# Designing a nanobody against a Streptomyces I36 peptidase inhibitor

The target is a family I36 peptidase inhibitor from Streptomyces.

Target sequence: MRKRSLALTVLSAAFAGIAATAPSASAAGSSACPDGNFCLWPTFASYPTPVETPVLVTSGDWSGNVDGFVFQNTGSRAVDVEYTSYLDHGTTPVDGTVCVTRDKASRQFFYNPTTVHKVTWRADNTC

Starting nanobody binder, numbered sequentially like the target: QVQLVESGGGLAQAGGSLRLSCAASGRTSSIRAMAWFRQPPGKEREFVAAGFWSSGFTYYADSVKGRFTISRDNAKNTVYLQMNSLKPEDTAVYYCAAFVGPRSGVVGSLAYWGQGTQVTVSS

Co-folded model of the target and the binder:
């Protein structure tokens, strides 16, 4: 017996409850980049259309170490992404920074295995 | 510019094998990665496999891991997709893509596409 009558009532209650729920218009599942975020996916399988759970979703500045390959900025401001890419069959680390402007329609990707270390939101959407 | 020509598609039975080829011509020295995508009937194009040249890295969609193998022949600028243990759900038009960029480039989004080759797997 399938119970679907709760969907409408639950949506109304959910909008009243938790701080992170208001911008959930995507409802497209866990693979999408929610609007207002920088997102990173772990493998090239998420290009051109994401099919994996993102390994990073952030609407603010972030620091850490996360491996990822495909990325997108759905926010209103550009981000600086600090990374290390591993060239030459994974043996040669190269540090860098890439500036990523808003692009809600498409994704970019690294040509090499990459660890992202820092995401810093700029004041506007310019690189 | 880069031109891509796929070949090797056709009809196979479930459990069978096919080998697709994608021959690249033109400014092939600018190619940093090549990939296979497919478009099943009535569905959107989806990723299958990719090879990244400087890293030697390969990626596979979960649905094809262990059954499909991407490889290349640098002397002929050709990438292959060996498809084993074929299933009816592998039925699709298969497209080759090439991603170009400067040798020192780190980020890509520019692609060239082939015209596609039909693969049909009967049950």
């Amino acid at each position: 017996m399938r119970k679907r009558s709760l969907a409408l009532t639950v949506l109304s209650a959910a909008f009243a409850g938790i701080a992170a729920t208001a911008p959930s218009a995507s409802a497209a599942g866990s693979s999408a980049c929610p609007d207002g975020n920088f997102c990173l996916w772990p493998t090239f399988a998420s290009y051109p259309t994401p099919v994996e759970t993102p390994v990073l979703v952030t609407s603010g500045d972030w620091s850490g170490n996360v491996d990822g390959f495909v990325f997108q900025n759905t926010g209103s401001r550009a981000v600086d992404v600090e990374y290390t890419s591993y060239l030459d069959h994974g043996t040669t680390p190269v540090d860098g920074t890439v500036c990523v402007t808003r692009d809600k329609a498409s994704r970019q990707f690294f040509y090499n295995p990459t660890t992202v270390h820092k995401v810093t939101w700029r004041a506007d959407n310019t690189c | 510019q880069v031109q891509l020509v796929e070949s090797g598609g056709g009809l196979a039975q479930a459990g069978g094998s096919l080998r697709l080829s994608c021959a690249a011509s033109g400014r092939t020295s600018s190619i940093r990665a090549m990939a296979w995508f497919r478009q099943p009937p009535g569905k959107e194009r989806e990723f299958v496999a990719a090879g990244f040249w400087s890293s030697g890295f390969t990626y596979y969609a979960d649905s094809v891991k262990g059954r499909f193998t991407i490889s290349r022949d640098n002397a002929k600028n050709t990438v292959y997709l060996q498809m084993n243990s074929l299933k009816p759900e592998d039925t699709a038009v298969y497209y080759c893509a090439a991603f170009v960029g400067p040798r020192s480039g780190v980020v890509g989004s520019l692609a060239y596409w082939g015209q596609g080759t039909q693969v049909t797997v009967s049950s």

Every structure and change in binding described here is a computed prediction, not a measurement.

## What do binder mutations Arg32 to Lys, Tyr59 to Phe and Gly108 to Lys do?

Prediction: They are harmless but bring no gain, so the starting design remains the baseline. Lys32 keeps target Tyr111, and Phe59 adds target Thr43. Lys108 trades a backbone hydrogen bond with target Phe109 for one to target Gln108, while binder Val106 loses its bond to target Tyr111. Gains and losses may cancel.

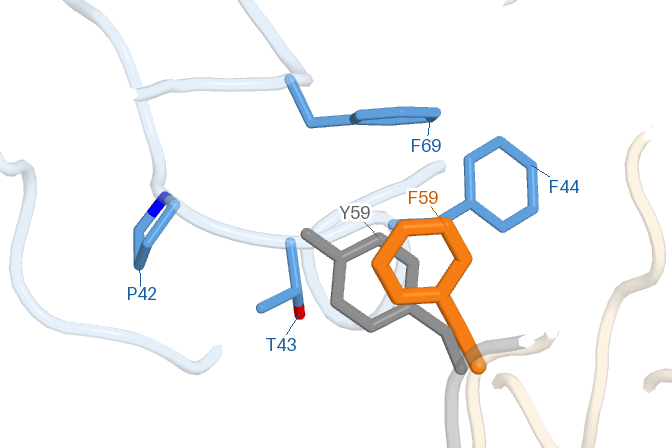
Tyr59 to Phe, with the old side chain gray, the new orange, and target Thr43, Phe44 and Phe69 blue. The close-ups each come from a single predicted structure, whose polar contacts are dashed; the text counts only contacts that most of the models share.

## What about Phe52 to Ile with Ser55 to His?

Prediction: The pair is harmful and is dropped. Phe52 packs against target Phe44, Phe69, Phe109 and Tyr111, whereas Ile reaches only the last. His55 adds packing on target Asn112 and Pro113, apparently too little to compensate.

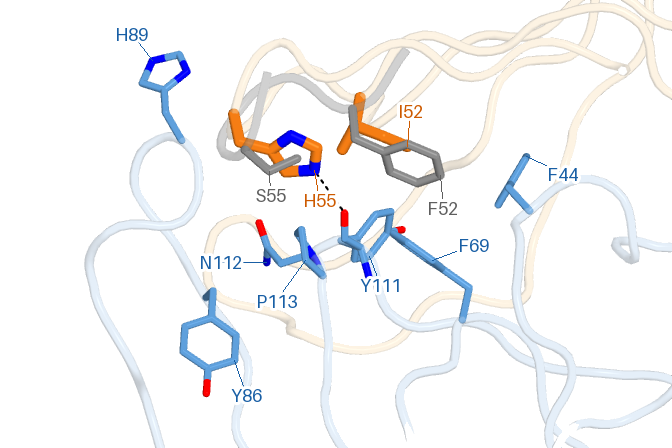
Phe52 to Ile and Ser55 to His, near target Phe44, His89 and Tyr111.

## How do Gly105 to Leu, Val106 to Leu and Gly108 to Thr fare?

Prediction: Together they are helpful, and this design becomes the baseline. The binder shifts, placing Leu105 against target Tyr83 and Leu106 against target Phe71 and Val98. Thr108 only grazes target Gln108. Covering more hydrophobic surface may outweigh the backbone bonds lost at positions 106 and 108.

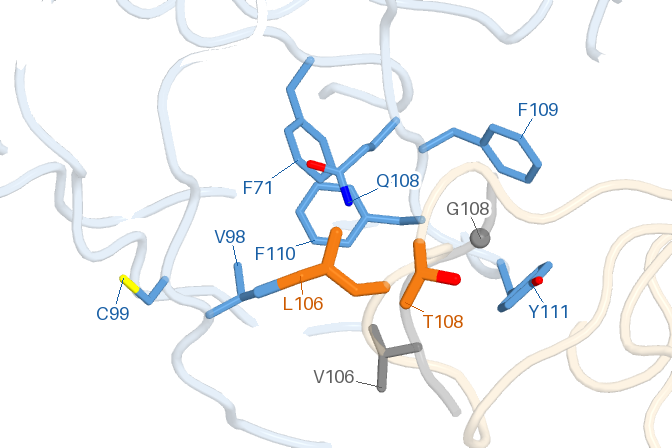
Val106 to Leu and Gly108 to Thr, near target Phe71, Val98 and Gln108.

## What follows from Pro102 to Tyr and Val107 to Ile?

Prediction: The effect is harmful, so the baseline stays. Tyr102 finds no stable partner. In a shifted pose, Ile107 meets target Phe71, Val98 and Phe110 but lacks valine's backbone bonds to target Gln108 and Phe109, a possible cause.

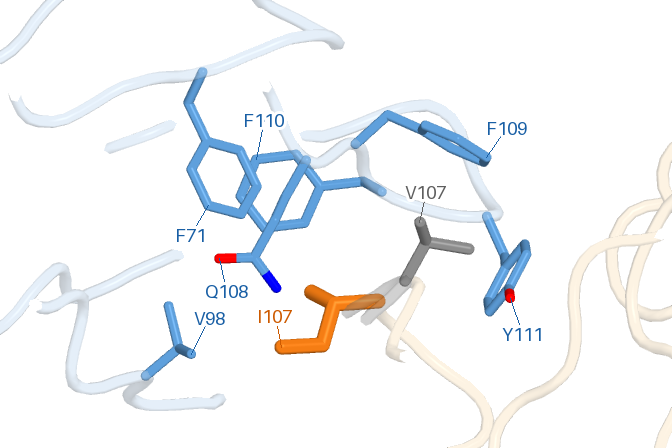
Val107 to Ile, near target Phe71, Val98 and Phe109.

## What does Gly101 to Ser do?

Prediction: This mutation is very helpful and joins the baseline. Glycine hardly reaches target Tyr111, while serine packs against it and forms a hydrogen bond. Binder Val100 loses its bond to that tyrosine, but binder Leu105, Leu106 and Val107 gain contacts with target Asn112, Val94 and Tyr83, respectively. The small hydroxyl side chain may anchor the CDR3 loop.

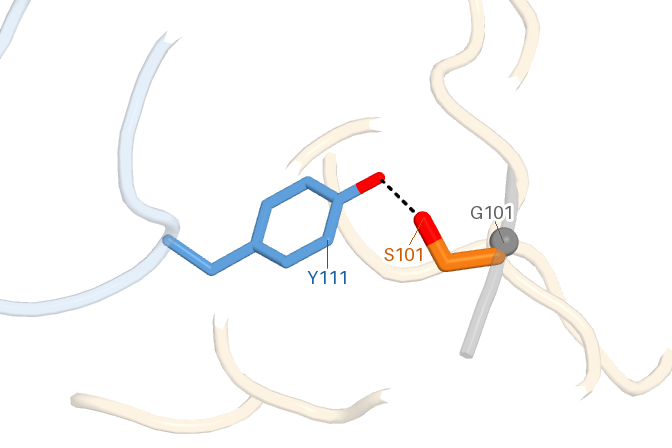
Gly101 to Ser, beside target Tyr111.

## What about Ser101 to Gly with Thr108 to Asp?

Prediction: The pair is very harmful and is discarded. Gly101 gives up the hydrogen bond to target Tyr111. In the current baseline, Thr108 bonds to the backbone of target Phe109 and packs against target Phe109 and Tyr111. With Asp, the pose shifts and this position bonds only to target Gln108. Both losses probably matter.

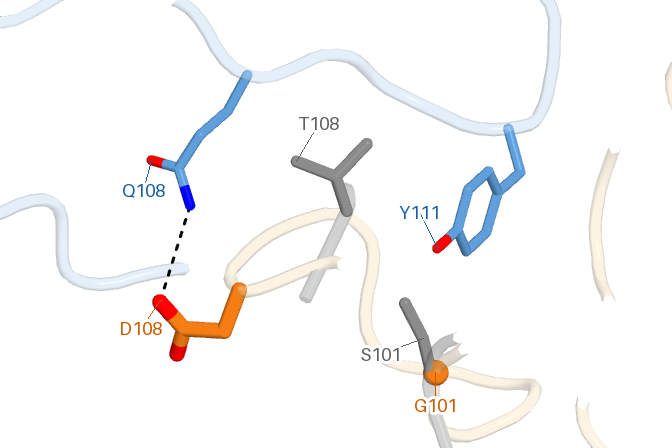
Ser101 to Gly and Thr108 to Asp, near target Gln108 and Tyr111, with the old binder overlaid on the new pose.

## How do Ser54 to Tyr, Ser55 to Ala and Ser109 to Asn fare?

Prediction: They are very harmful, and the baseline stands. Ser54 and Ser55 pair their backbones with target Asp88 and His89, and both bonds disappear. Neither Tyr54 nor Asn109 holds a lasting contact. The serines may support a turn that fits this target loop.

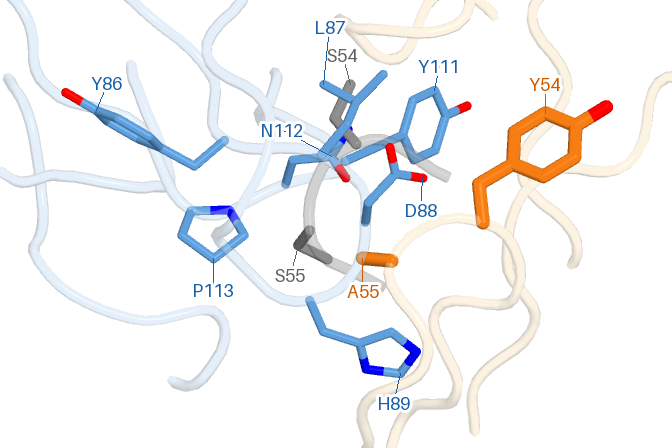
Ser54 to Tyr and Ser55 to Ala, near target Asp88, His89 and Asn112.

## What comes of Phe52 to Leu, Ser54 to Gly and Tyr59 to Arg?

Prediction: This set is strongly harmful and is dropped. Leu52 retains only Tyr111 of the target's aromatic cluster, and Gly54 loses target Asp88, although Arg59 adds target Phe44. As with Ile, an aliphatic side chain at 52 seems a poor substitute for the ring.

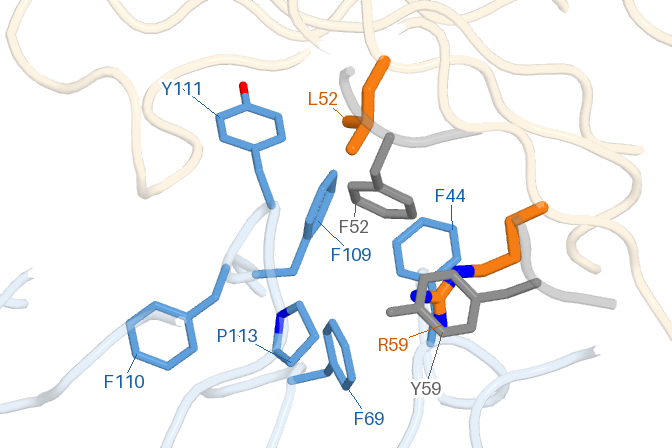
Phe52 to Leu and Tyr59 to Arg, near target Phe44, Phe69 and Phe109.

## What about Phe57 to Tyr, Phe99 to Tyr and Ala111 to Leu?

Prediction: The combination is very harmful and is not kept. In the baseline, Phe57 rests on target His89 and Pro113, Phe99 sits among target aromatic rings, and Ala111 skims target Tyr47. The new design cannot be placed reliably, so its contacts offer no explanation.

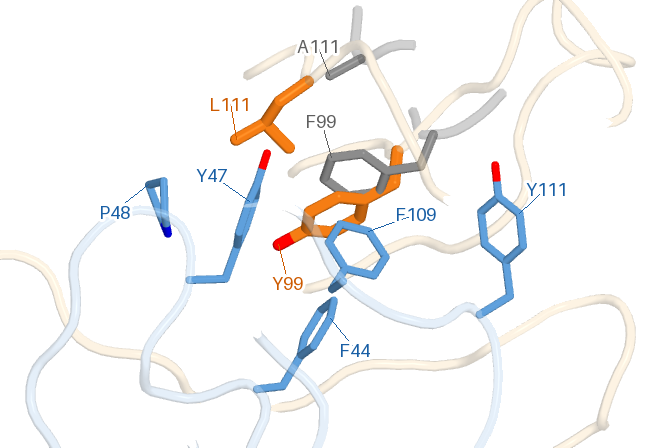
Phe99 to Tyr and Ala111 to Leu, near target Phe44, Tyr47 and Phe109.

## What do Ser54 to Gln and Ser55 to Trp do?

Prediction: They are very harmful, leaving the baseline unchanged. Trp55 still touches target Asn112, but backbone pairing with target Asp88 and His89 is gone. Larger side chains may not fit this close approach.

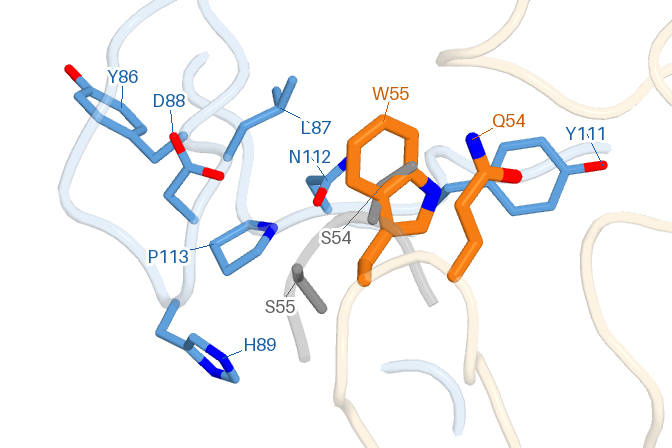
Ser54 to Gln and Ser55 to Trp, near target Asp88, His89 and Asn112.

## How do Arg32 to Tyr, Ser55 to Val and Leu106 to Phe fare?

Prediction: Their joint effect is highly harmful, and none is kept. Tyr32 preserves packing on target Tyr111, but Val55 loses target Asn112 and Phe106 loses target Val94. Binder Ser54 also releases target Asp88, suggesting a poorer fit across both CDR2 and CDR3.

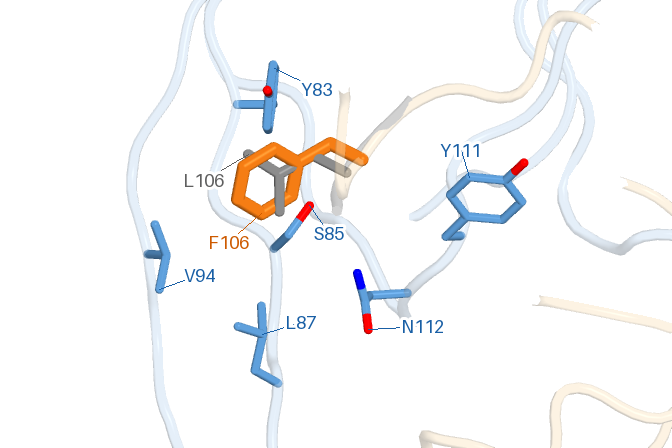
Leu106 to Phe, near target Tyr83, Val94 and Tyr111.

## What does Leu110 to Asp do?

Prediction: It is harmless, with no real gain, and is not adopted. Neither residue makes a lasting contact with the target, which may explain why a charge is tolerated here.

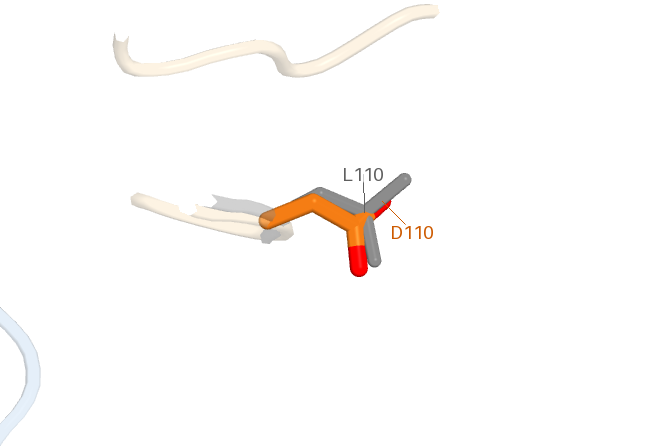
Leu110 to Asp, with no target residue close enough to draw.

## What follows from Tyr59 to Phe and Leu105 to Thr?

Prediction: The pair is very harmful and is set aside. Phe59 adds target Phe44, but Thr105 loses the backbone bond to target Asn112, and binder Leu106 leaves target Val94. Phe59 appears earlier in a harmless design, which casts suspicion on Thr105 without isolating it.

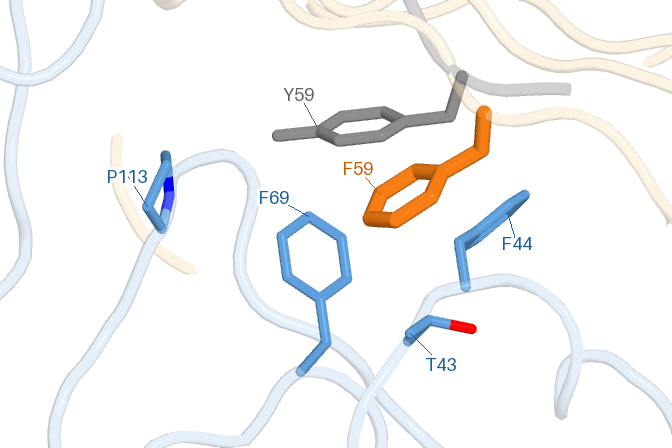
Tyr59 to Phe, near target Phe44 and Phe69.

## How does Ala33 to Trp fare?

Prediction: Even alone it is very harmful, so alanine stays. Trp33 reaches beyond target Tyr111 to target Phe44 and Phe109, the very rings that binder Phe52 now loses. Binder Ser54 also loses target Asp88. The bulky indole appears to displace existing packing.

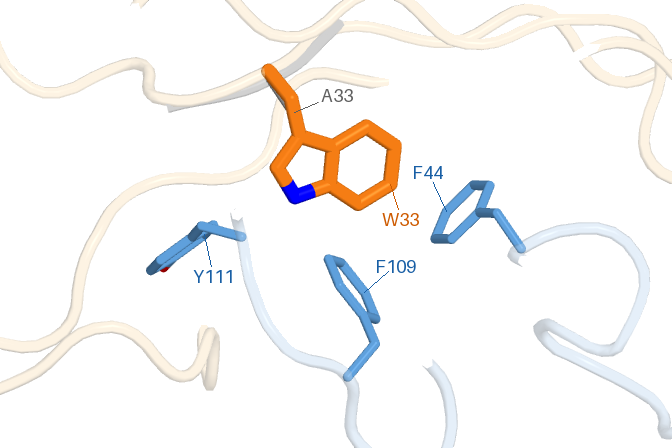
Ala33 to Trp, near target Phe44, Phe109 and Tyr111, with the old binder overlaid on the new pose.

## What about Ser55 to Asn, Leu105 to Phe and Thr108 to Val?

Prediction: These mutations are strongly harmful and are dropped. Asn55 loses target His89, and Phe105 exchanges its bond to target Asn112 for packing on target Leu87. Val108 packs like threonine but, lacking a hydroxyl, loses a bond to the backbone of target Phe109. Binder Ser101 also loses its bond to target Tyr111, so weakened hydrogen bonding is a plausible cause.

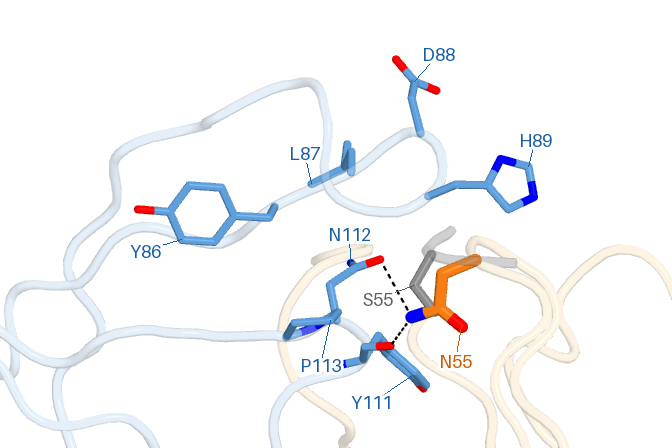
Ser55 to Asn, near target His89, Tyr111 and Asn112.

## What comes of Arg32 to Tyr, Ser55 to Phe and Val107 to Ile?

Prediction: The result is very harmful, and the baseline holds. Tyr32 and Phe55 add aromatic packing, but Ile107 loses target Tyr83. Binder Ala33 and Phe52 lose target Tyr111, and binder Ser54 loses target Asp88. The new rings may crowd out better-placed neighbors.

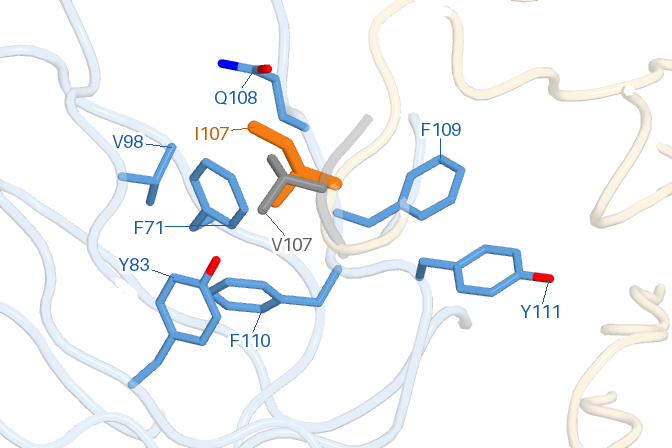
Val107 to Ile, near target Phe71, Tyr83, Val98 and Phe110.

## What do Ser109 to Glu and Ala111 to Asp do?

Prediction: The pair is helpful and enters the baseline. Glu109 only brushes target Tyr111, and Asp111 lightly touches target Arg2 and Tyr47. Binder Glu44 gains a hydrogen bond to target Thr49, while some aromatic packing is lost. Attraction to target Arg2 may contribute, but such faint contacts do not settle the cause.

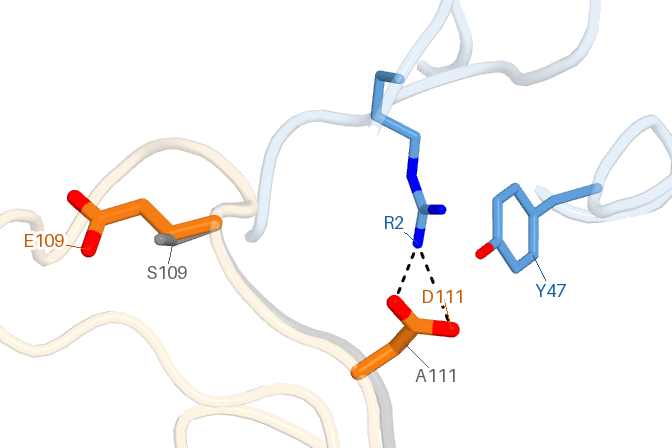
Ser109 to Glu and Ala111 to Asp, near target Arg2 and Tyr47.

## How does Arg32 to Pro fare?

Prediction: Proline is very harmful here, so arginine stays. Both pack against target Tyr111, leaving no direct explanation. Proline's rigid backbone may act at a distance: binder Ser54 loses target Leu87, and binder Thr108 trades a bond to target Phe109 for one to target Tyr111.

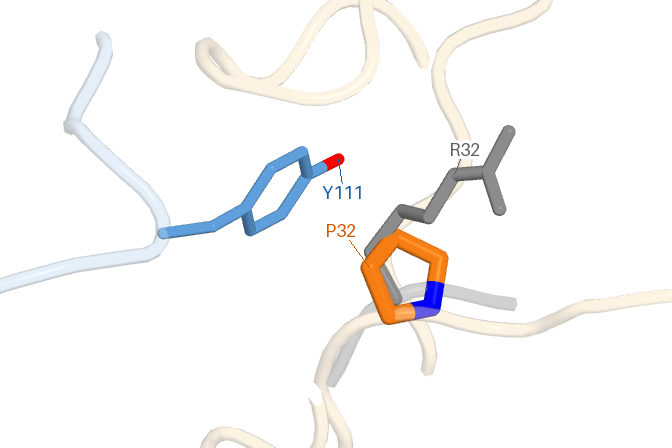
Arg32 to Pro, beside target Tyr111.

## Which design comes out best?

The best design carries Gly101 to Ser, Gly105 to Leu, Val106 to Leu, Gly108 to Thr, Ser109 to Glu and Ala111 to Asp. It is predicted to bind far better than the start, with a confidently modelled interface.

Final sequence: QVQLVESGGGLAQAGGSLRLSCAASGRTSSIRAMAWFRQPPGKEREFVAAGFWSSGFTYYADSVKGRFTISRDNAKNTVYLQMNSLKPEDTAVYYCAAFVSPRSLLVTELDYWGQGTQVTVSS

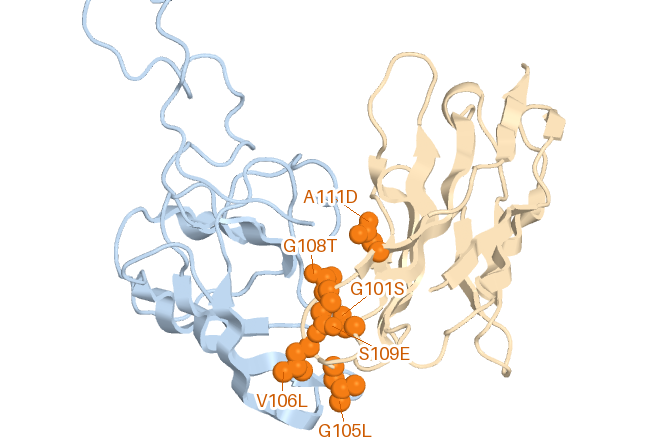
The final complex, with the target pale blue, the binder pale orange and side chains that differ from the start as orange spheres.

## What does this target want from a binder?

The predictions favor aromatic binder residues, notably Phe37, Phe47, Phe52 and Phe99, against the patch formed by target Phe44, Tyr47, Phe69, Phe109 and Tyr111. Aliphatic binder Leu106 and Val107 cover a second patch around target Phe71, Tyr83 and Val98, while binder Leu105 makes a backbone bond to target Asn112.

Small hydroxyl side chains are favored where hydrogen bonds form: binder Ser101 at target Tyr111, binder Thr108 along target Phe109, and binder Ser54 and Ser55 beside target Asp88 and His89. Of these, only Ser101 is tested alone. Acidic residues at peripheral binder positions 109 and 111 are favored as a pair.

The predictions argue against Pro at binder position 32 and Trp at 33. Combined mutations also caution against removing the ring at 52 or replacing the serines at 54 and 55. Extra bulk is disfavored where it costs existing packing or backbone hydrogen bonds.